Mutating a nanobody against a LytTR-type domain

The target is an HTH LytTR-type domain-containing protein from Rudanella, possibly a single domain of it: MKNLQPGMLHVPSYGPVVVQEITYLRAEGNYCYVYARPFIRPILCATPLAGFAQQLPGFLRPHKSYLVNPQHVDAFEQRPENTKCYRLRLRGGVVLPVARRRIGYTVAELVDAVGPLCRQ

The starting binder is a nanobody (VHH) of 119 residues, numbered sequentially rather than by an antibody scheme: QVKLEESGGGLVQAGRSLRLSCAASEHTFSTYWFGWFRQAPGKERESVAVIDPSGDFTSYADSVKGRFTISRDNAKKTLYLQMNSLKPEDTAVYYCAAIETPYKIYASWGQGTQVTVSS

Folding the sequences together gives this model.
């Protein structure tokens, strides 16, 4: 059934979740975990990550296993041990990988998601 | 904040080429990611291409892959966009952006240069 309230994601077998409070989703096997504030534990759902990606067009996919709310990203940083690898640091300290082939895409999506910044 | 100035825009026939430049006034040019973005009338701004400080990582919008090339010259503090095989749908104001990492993704924007592609 369609979600009639803007800003809500319907999570099968759980119910509506406020999109702004979702920090990221993680694929694991045939399941996804939905991480959202204020919940301490993620919501487990038998839906592929791609299905959620279609419903969350503002989220970025830095890695095949992660769908990330850009509003919760604090940093885009090189790994100390390997300058050719990057990671995302989220609010709350969670660190997620960025696939090598998605590094440029991730930067571009983060800029678009932040919106207009100060001009010169 | 870095000061950015785009140039090289203009009116061009479809199928032709233009090269955009973006001059930066900052000694730390070599530490920035840069990008080209565009905004057509009535549309939201979209990314066109990005490039990392060393030039190792680039990314292009699907609509421009194979036609556009982003490059940078750190010695001249200049960013380039080579635009080949231009199409009317490439018509937009093109902006360069200096992108600060790692903490808080900030972009500093130029004033933009108009590119108009006529059929």
């Amino acid at each position: 059934m369609k979600n009639l309230q803007p800003g809500m994601l319907h999570v099968p077998s759980y119910g509506p979740v406020v999109v702004q409070e979702i920090t990221y989703l993680r694929a694991e096997g045939n399941y996804c975990y939905v991480y959202a504030r204020p919940f301490i534990r993620p919501i487990l759902c038998a839906t592929p990550l791609a299905g959620f990606a279609q419903q969350l067009p503002g989220f970025l996919r830095p890695h095949k296993s992660y769908l990330v709310n850009p509003q919760h990203v604090d940093a885009f940083e090189q790994r100390p041990e390997n300058t050719k690898c990057y990671r995302l640091r989220l609010r709350g300290g969670v660190v997620l990988p960025v696939a090598r082939r998605r590094i440029g895409y991730t930067v571009a999506e983060l800029v678009d998601a932040v919106g207009p910044l100060c001009r010169q | 904040q870095v000061k950015l100035e785009e140039s090289g825009g203009g009116l061009v026939q479809a199928g032709r080429s233009l090269r955009l430049s973006c001059a930066a006034s900052e000694h730390t040019f070599s530490t920035y990611w840069f990008g080209w973005f565009r905004q057509a009338p009535g549309k939201e701004r979209e990314s066109v291409a990005v490039i990392d400080p060393s030039g190792d990582f680039t990314s292009y919008a699907d609509s421009v892959k194979g036609r556009f090339t982003i490059s940078r010259d750190n010695a001249k503090k200049t960013l380039y966009l080579q635009m080949n095989s231009l199409k009317p749908e490439d018509t937009a104001v093109y902006y360069c952006a200096a992108i600060e990492t790692p903490y808080k993704i900030y972009a500093s924007w130029g004033q933009g240069t108009q590119v108009t592609v006529s059929s």

The site centers on a target helix bearing Ile103, Gly104, Val107, Ala108, Leu110 and Val111, and on a neighboring strand that includes Asp74, Ala75, Phe76 and Glu77. The nanobody meets it with all three CDR loops and part of its framework. All structures and binding effects described here are inferred by computation, not observed in experiments. Each variant is compared with the template, the best design up to that point.

The first mutation is Tyr103Gly in the binder's CDR3, where the tyrosine only grazes the target's Asp74, Ala75 and Glu77. Predicted binding is stronger, and this variant becomes the template. Gly103 forms a backbone-to-backbone hydrogen bond with target Phe76, replacing one made by binder Pro102, which now reaches target Gln78. The backbone of binder Ser47 also bonds to target Asp112. Glycine can adopt conformations that other residues find difficult, which probably helps the loop settle against the strand.

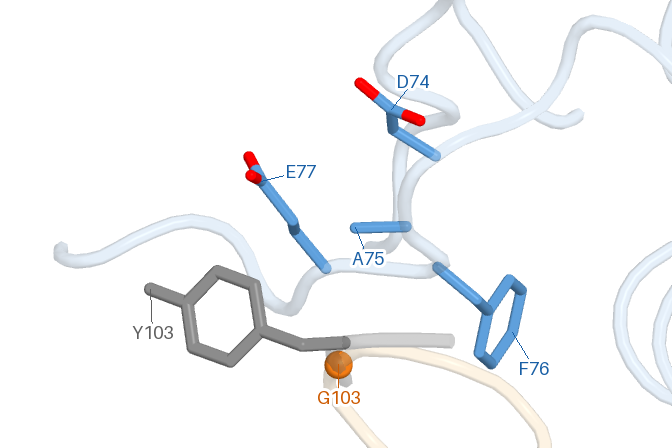
Tyr103Gly beside target Asp74, Ala75, Phe76 and Glu77, with the old side chain in gray, the new residue in orange and the target in blue. Dashes in these pictures mark polar contacts in a single prediction; the description keeps to bonds found in a majority of the models.

Gly103Lys puts a long, positively charged side chain on the residue now bonded to target Phe76. The change is predicted to be damaging. Lys103 merely brushes the target's Asp74 and Ala75, and the backbone bond is gone. Any attraction to the acidic Asp74 apparently fails to make up for it.

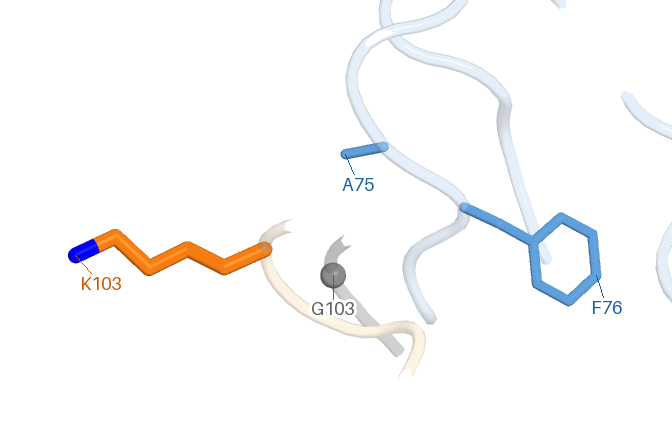
Gly103Lys with target Ala75 and Phe76.

In CDR1, Phe34Met exchanges one hydrophobic residue for another at a position with no steady target contact. Predicted affinity is essentially unchanged, and the template stays. The methionine makes no steady contact either, as expected of a position that usually faces the nanobody's core.

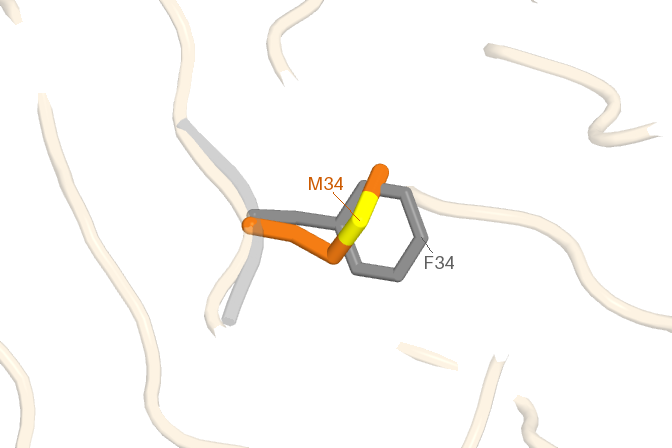
Phe34Met, with no target residue close enough to draw.

Pro102Thr replaces the CDR3 proline that rests against the target's Glu77 and Gln78. The mutation is predicted to be tolerated, though it is not carried forward. Thr102 has no lasting contact, and the bond from binder Ser47 to target Asp112 is lost, but binder Lys104 gains a backbone hydrogen bond with target Asp74. These changes may roughly cancel.

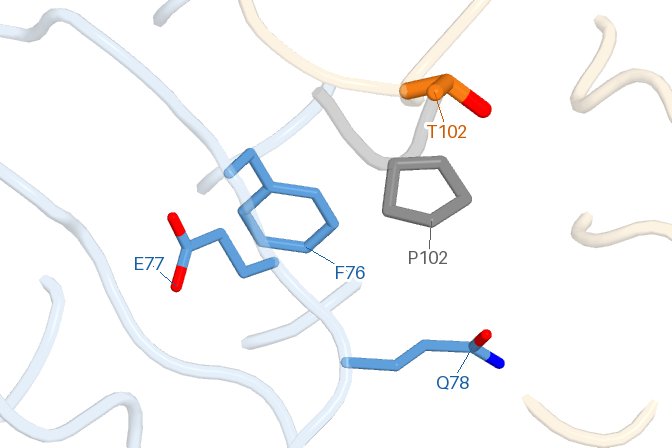
Pro102Thr with target Phe76, Glu77 and Gln78.

Ile105 of CDR3 nestles among the target's Phe76, Leu110 and Val111. With Ile105Met, predicted affinity is lower. Methionine keeps Phe76 and Leu110 but trades Val111 for Val107, while the binder's Trp33 and Val50 slip off target Gly104 and Ala108, respectively. Hydrophobicity alone seems insufficient here, and the branched shape of isoleucine probably fits better.

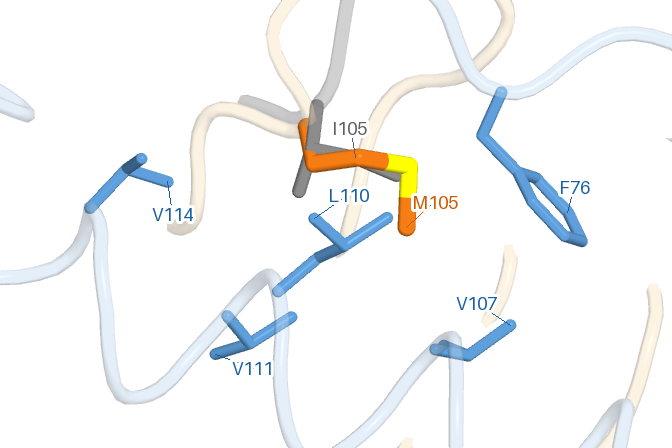
Ile105Met among target Phe76, Val107, Leu110, Val111 and Val114.

Gly103Ser adds a small polar side chain where the binder's backbone pairs with target Phe76. The result is a predicted loss. Serine skims the target's Asp74, Ala75 and Phe76 without forming the hydrogen bond, and binder Pro102 leaves target Gln78. Lysine's length and charge are therefore unlikely to be the whole explanation for its result.

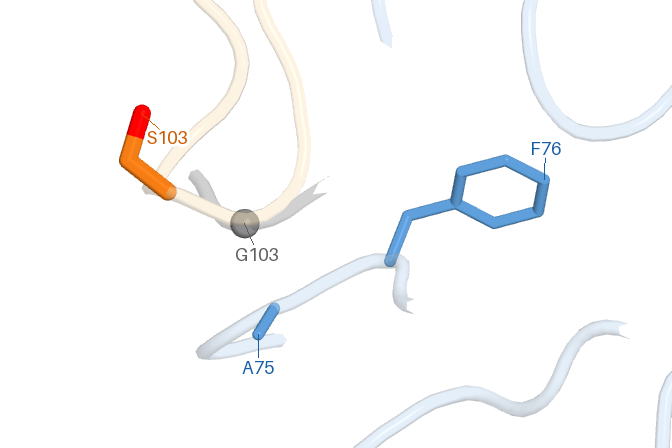
Gly103Ser with target Ala75 and Phe76.

Ile105Trp brings the largest aromatic side chain to the binder's contact with target Phe76, Leu110 and Val111. Predicted binding is weaker. The tryptophan instead lies against target Asp74 and Val114 and hydrogen-bonds to the Asp74 backbone. The nanobody shifts, gaining some packing elsewhere but losing the salt bridge between its Asp56 and target Lys84. The ring is probably too bulky for the space isoleucine fills.

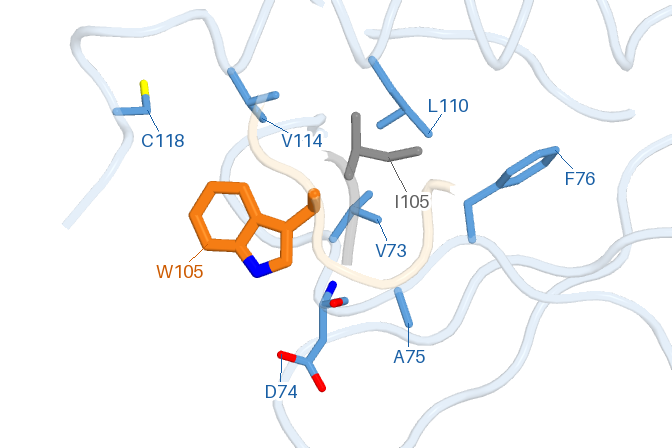
Ile105Trp with nearby target residues, including Asp74, Phe76, Leu110 and Val114.

Pro102Ser substitutes a small hydroxyl-bearing residue for the binder's proline next to target Glu77 and Gln78. Predicted affinity stays about level, and the template is retained. As with threonine, the new residue makes no steady contact, binder Lys104 pairs with the backbone of target Asp74, and binder Ser47 loses its bond. The proline's packing appears to be replaceable.

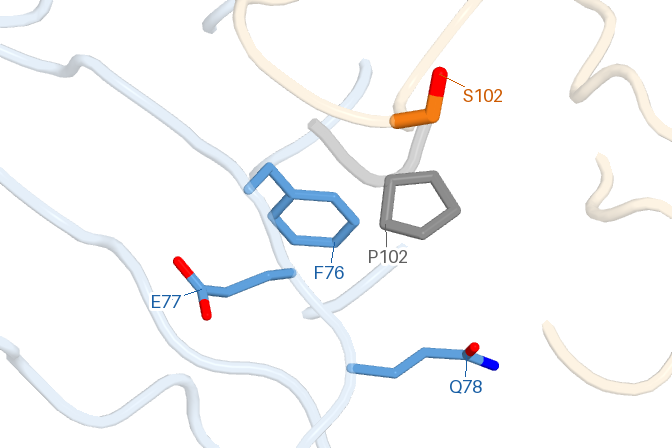
Pro102Ser with target Phe76, Glu77 and Gln78.

Ile105Phe places a smaller aromatic ring where the binder's isoleucine meets target Phe76, Leu110 and Val111. This is predicted to be damaging. Phenylalanine keeps the first two partners but misses Val111, and binder Gly103 no longer bonds to Phe76. A rigid ring may displace the adjoining loop. Methionine, tryptophan and phenylalanine all give up Val111, which suggests that this contact matters.

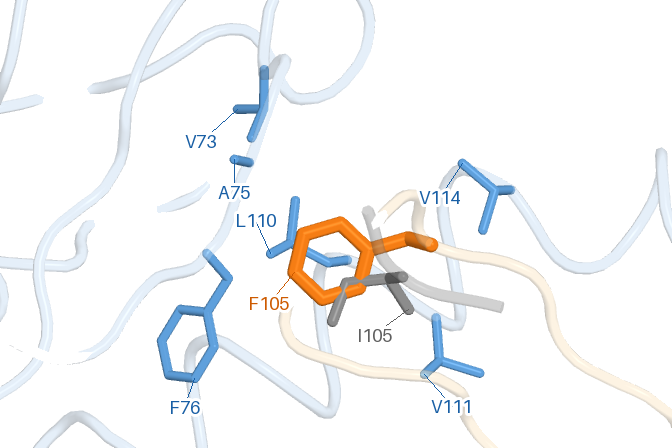
Ile105Phe with nearby target residues, including Phe76, Leu110 and Val111.

In CDR2, Ser59 sits against Gly104 and Tyr105 of the target helix. Ser59Leu brings a large predicted loss. The complex can no longer be modelled with confidence, so there are no new contacts to interpret. A plausible reason is crowding: a helix surface at glycine permits a close approach, which may leave room for serine but not for leucine.

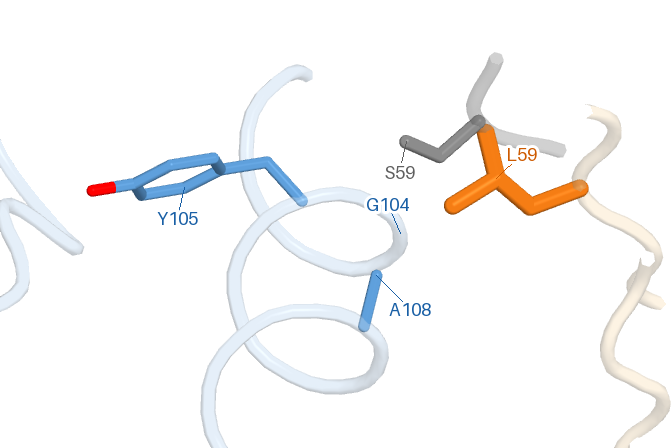
Ser59Leu facing target Gly104, Tyr105 and Ala108.

Ile99Val shortens by one carbon a CDR3 side chain that spans the target's Val107 and Val111. Predicted affinity is lower. Valine reaches only Val111, the nanobody shifts, and its bonds to target Lys84 and Asp112 disappear despite some new packing elsewhere. The extra carbon probably helps to hold the binder in register along the helix.

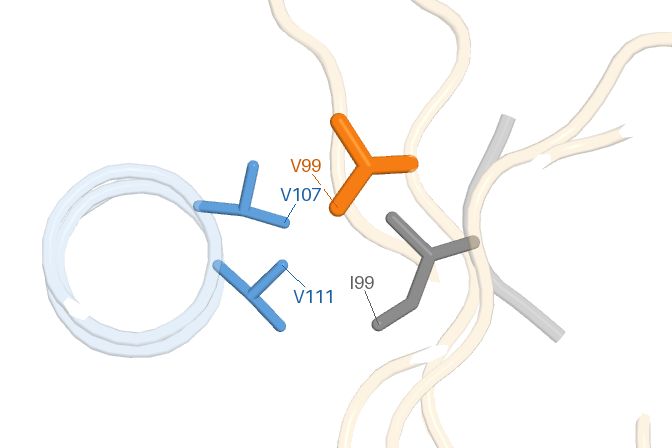
Ile99Val with target Val107 and Val111.

Gly103Ala adds just a methyl group to the binder residue paired with target Phe76. The variant shows weaker predicted binding. Alanine has only glancing contact with target Asp74 and Ala75, the backbone bond is lost, and binder Ile105 lets go of target Val111. Tyrosine, lysine, serine and alanine all lack this bond at position 103, suggesting that even the smallest side chain interferes with the loop's shape or approach.

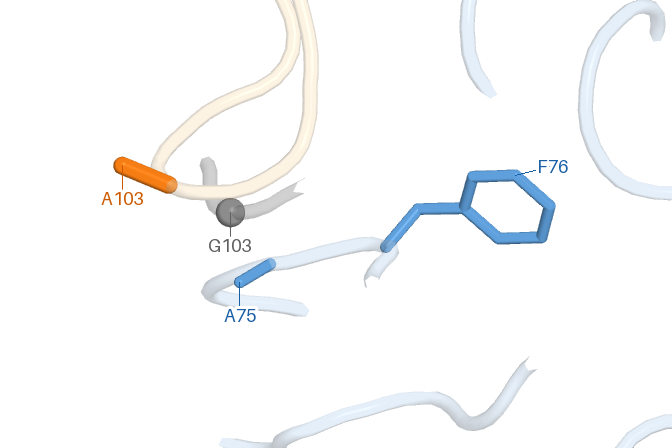
Gly103Ala with target Ala75 and Phe76.

Trp33 of CDR1 covers the target's Ile103, Gly104 and Val107. Trp33Gln is predicted to be severely damaging, and no reliable binding arrangement emerges. The broad indole ring probably shields this nonpolar face of the helix from water in a way that a narrower, polar glutamine cannot.

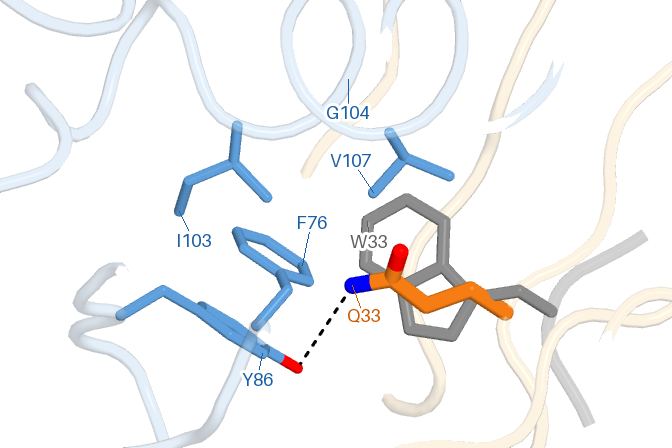
Trp33Gln with target Phe76, Tyr86, Ile103, Gly104 and Val107.

Lys104Ser trims a CDR3 side chain that has only slight contact with the target's Asp74 and Ala75. The outcome is a predicted loss. Serine still grazes Asp74 and binder Tyr106 gains target Arg119, while binder Trp33 loses target Gly104 and the Ser47 bond disappears. The local contacts do not explain the result, although lysine's positive charge may be useful near Asp74.

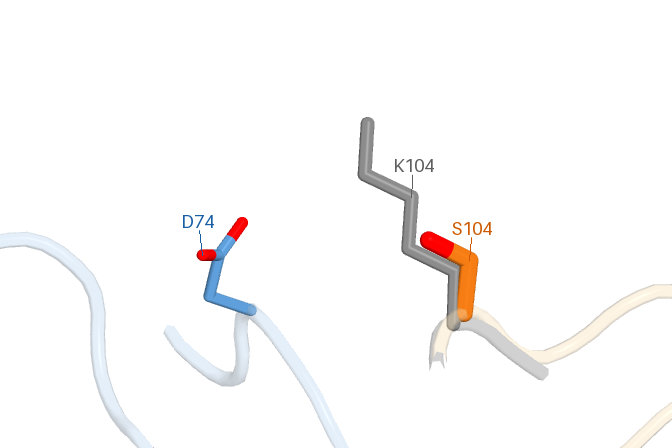
Lys104Ser with target Asp74.

Pro102Gly removes the ring that lies against the target's Glu77 and Gln78. The mutation is predicted to be advantageous, and the variant becomes the template. Gly102 forms a backbone hydrogen bond with target Phe76, and binder Lys104 forms one with target Asp74. Threonine and serine also allowed the Lys104 bond, but neither bonded to Phe76 or preserved the Ser47 bond. Consecutive glycines probably let CDR3 follow the strand without disturbing the rest of the interface.

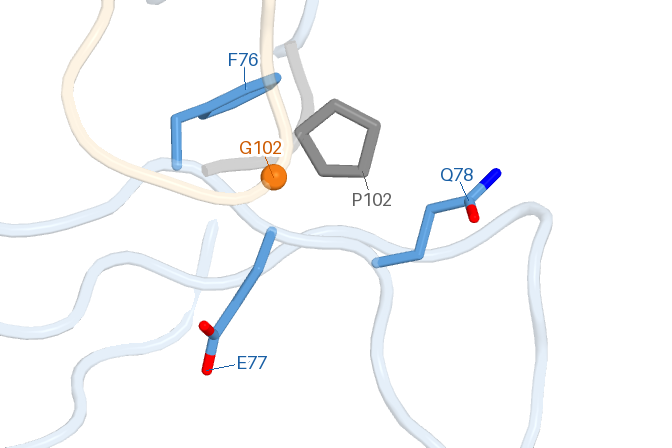
Pro102Gly with target Phe76, Glu77 and Gln78.

Thr31Lys adds a positive charge at a CDR1 position that has no steady contact with the target. It is predicted to be tolerated, with no clear gain, and is not kept. Lys31 also stays clear of the target, and new packing of binder Lys104 against target Asp74 seems to count for little.

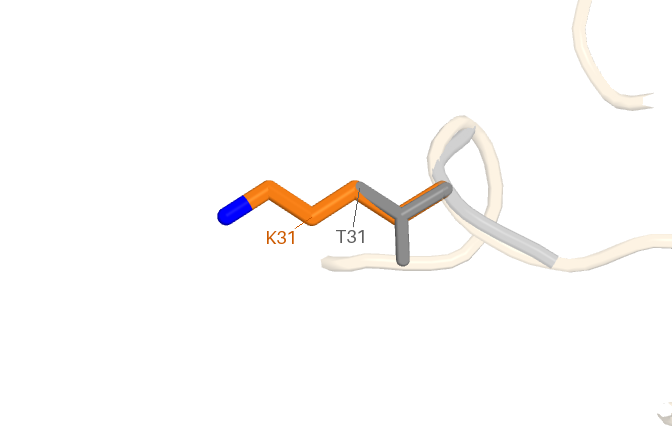
Thr31Lys, with no target residue close enough to draw.

The best design overall carries Tyr103Gly and Pro102Gly: QVKLEESGGGLVQAGRSLRLSCAASEHTFSTYWFGWFRQAPGKERESVAVIDPSGDFTSYADSVKGRFTISRDNAKKTLYLQMNSLKPEDTAVYYCAAIETGGKIYASWGQGTQVTVSS

Its predicted binding is much stronger than that of the starting nanobody, although confidence in the modelled interface is only moderate.

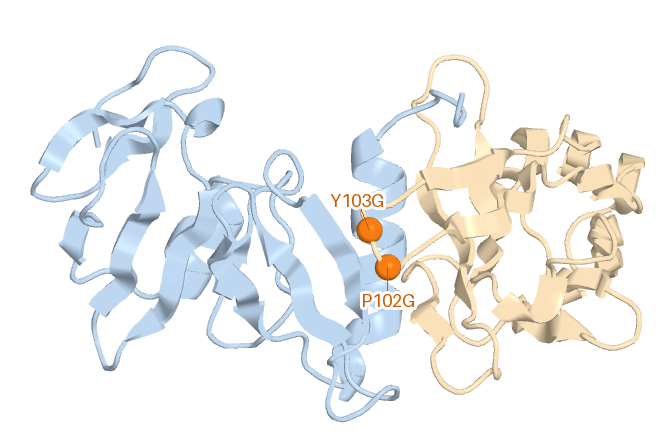
The final complex, with the target in pale blue, the binder in pale orange and the mutated positions as orange spheres.

The predictions favor a binder that pairs its backbone with the target strand and fits closely against the target helix. Along the strand, glycines at binder positions 102 and 103 both hydrogen-bond to target Phe76, while binder Lys104, which is preferred to serine, bonds to the backbones of target Val73 and Asp74. Side chains are best avoided at 103, whereas proline, serine and threonine at 102 are comparable to one another and less favorable than glycine.

Against the helix, the predictions favor a broad aromatic residue at binder position 33, covering target Ile103, Gly104 and Val107, and a small residue at 59, facing target Gly104. Isoleucine suits position 99, where it spans target Val107 and Val111, and position 105, where it joins target Phe76, Leu110 and Val111. The binder's Phe37, Val50, Phe57 and Trp109 add further packing, though their importance is untested. Positions 31 and 34 make little difference in the variants tried. The changes to avoid are a smaller polar residue at 33, added bulk at 59, a shorter side chain at 99, and methionine or an aromatic ring at 105.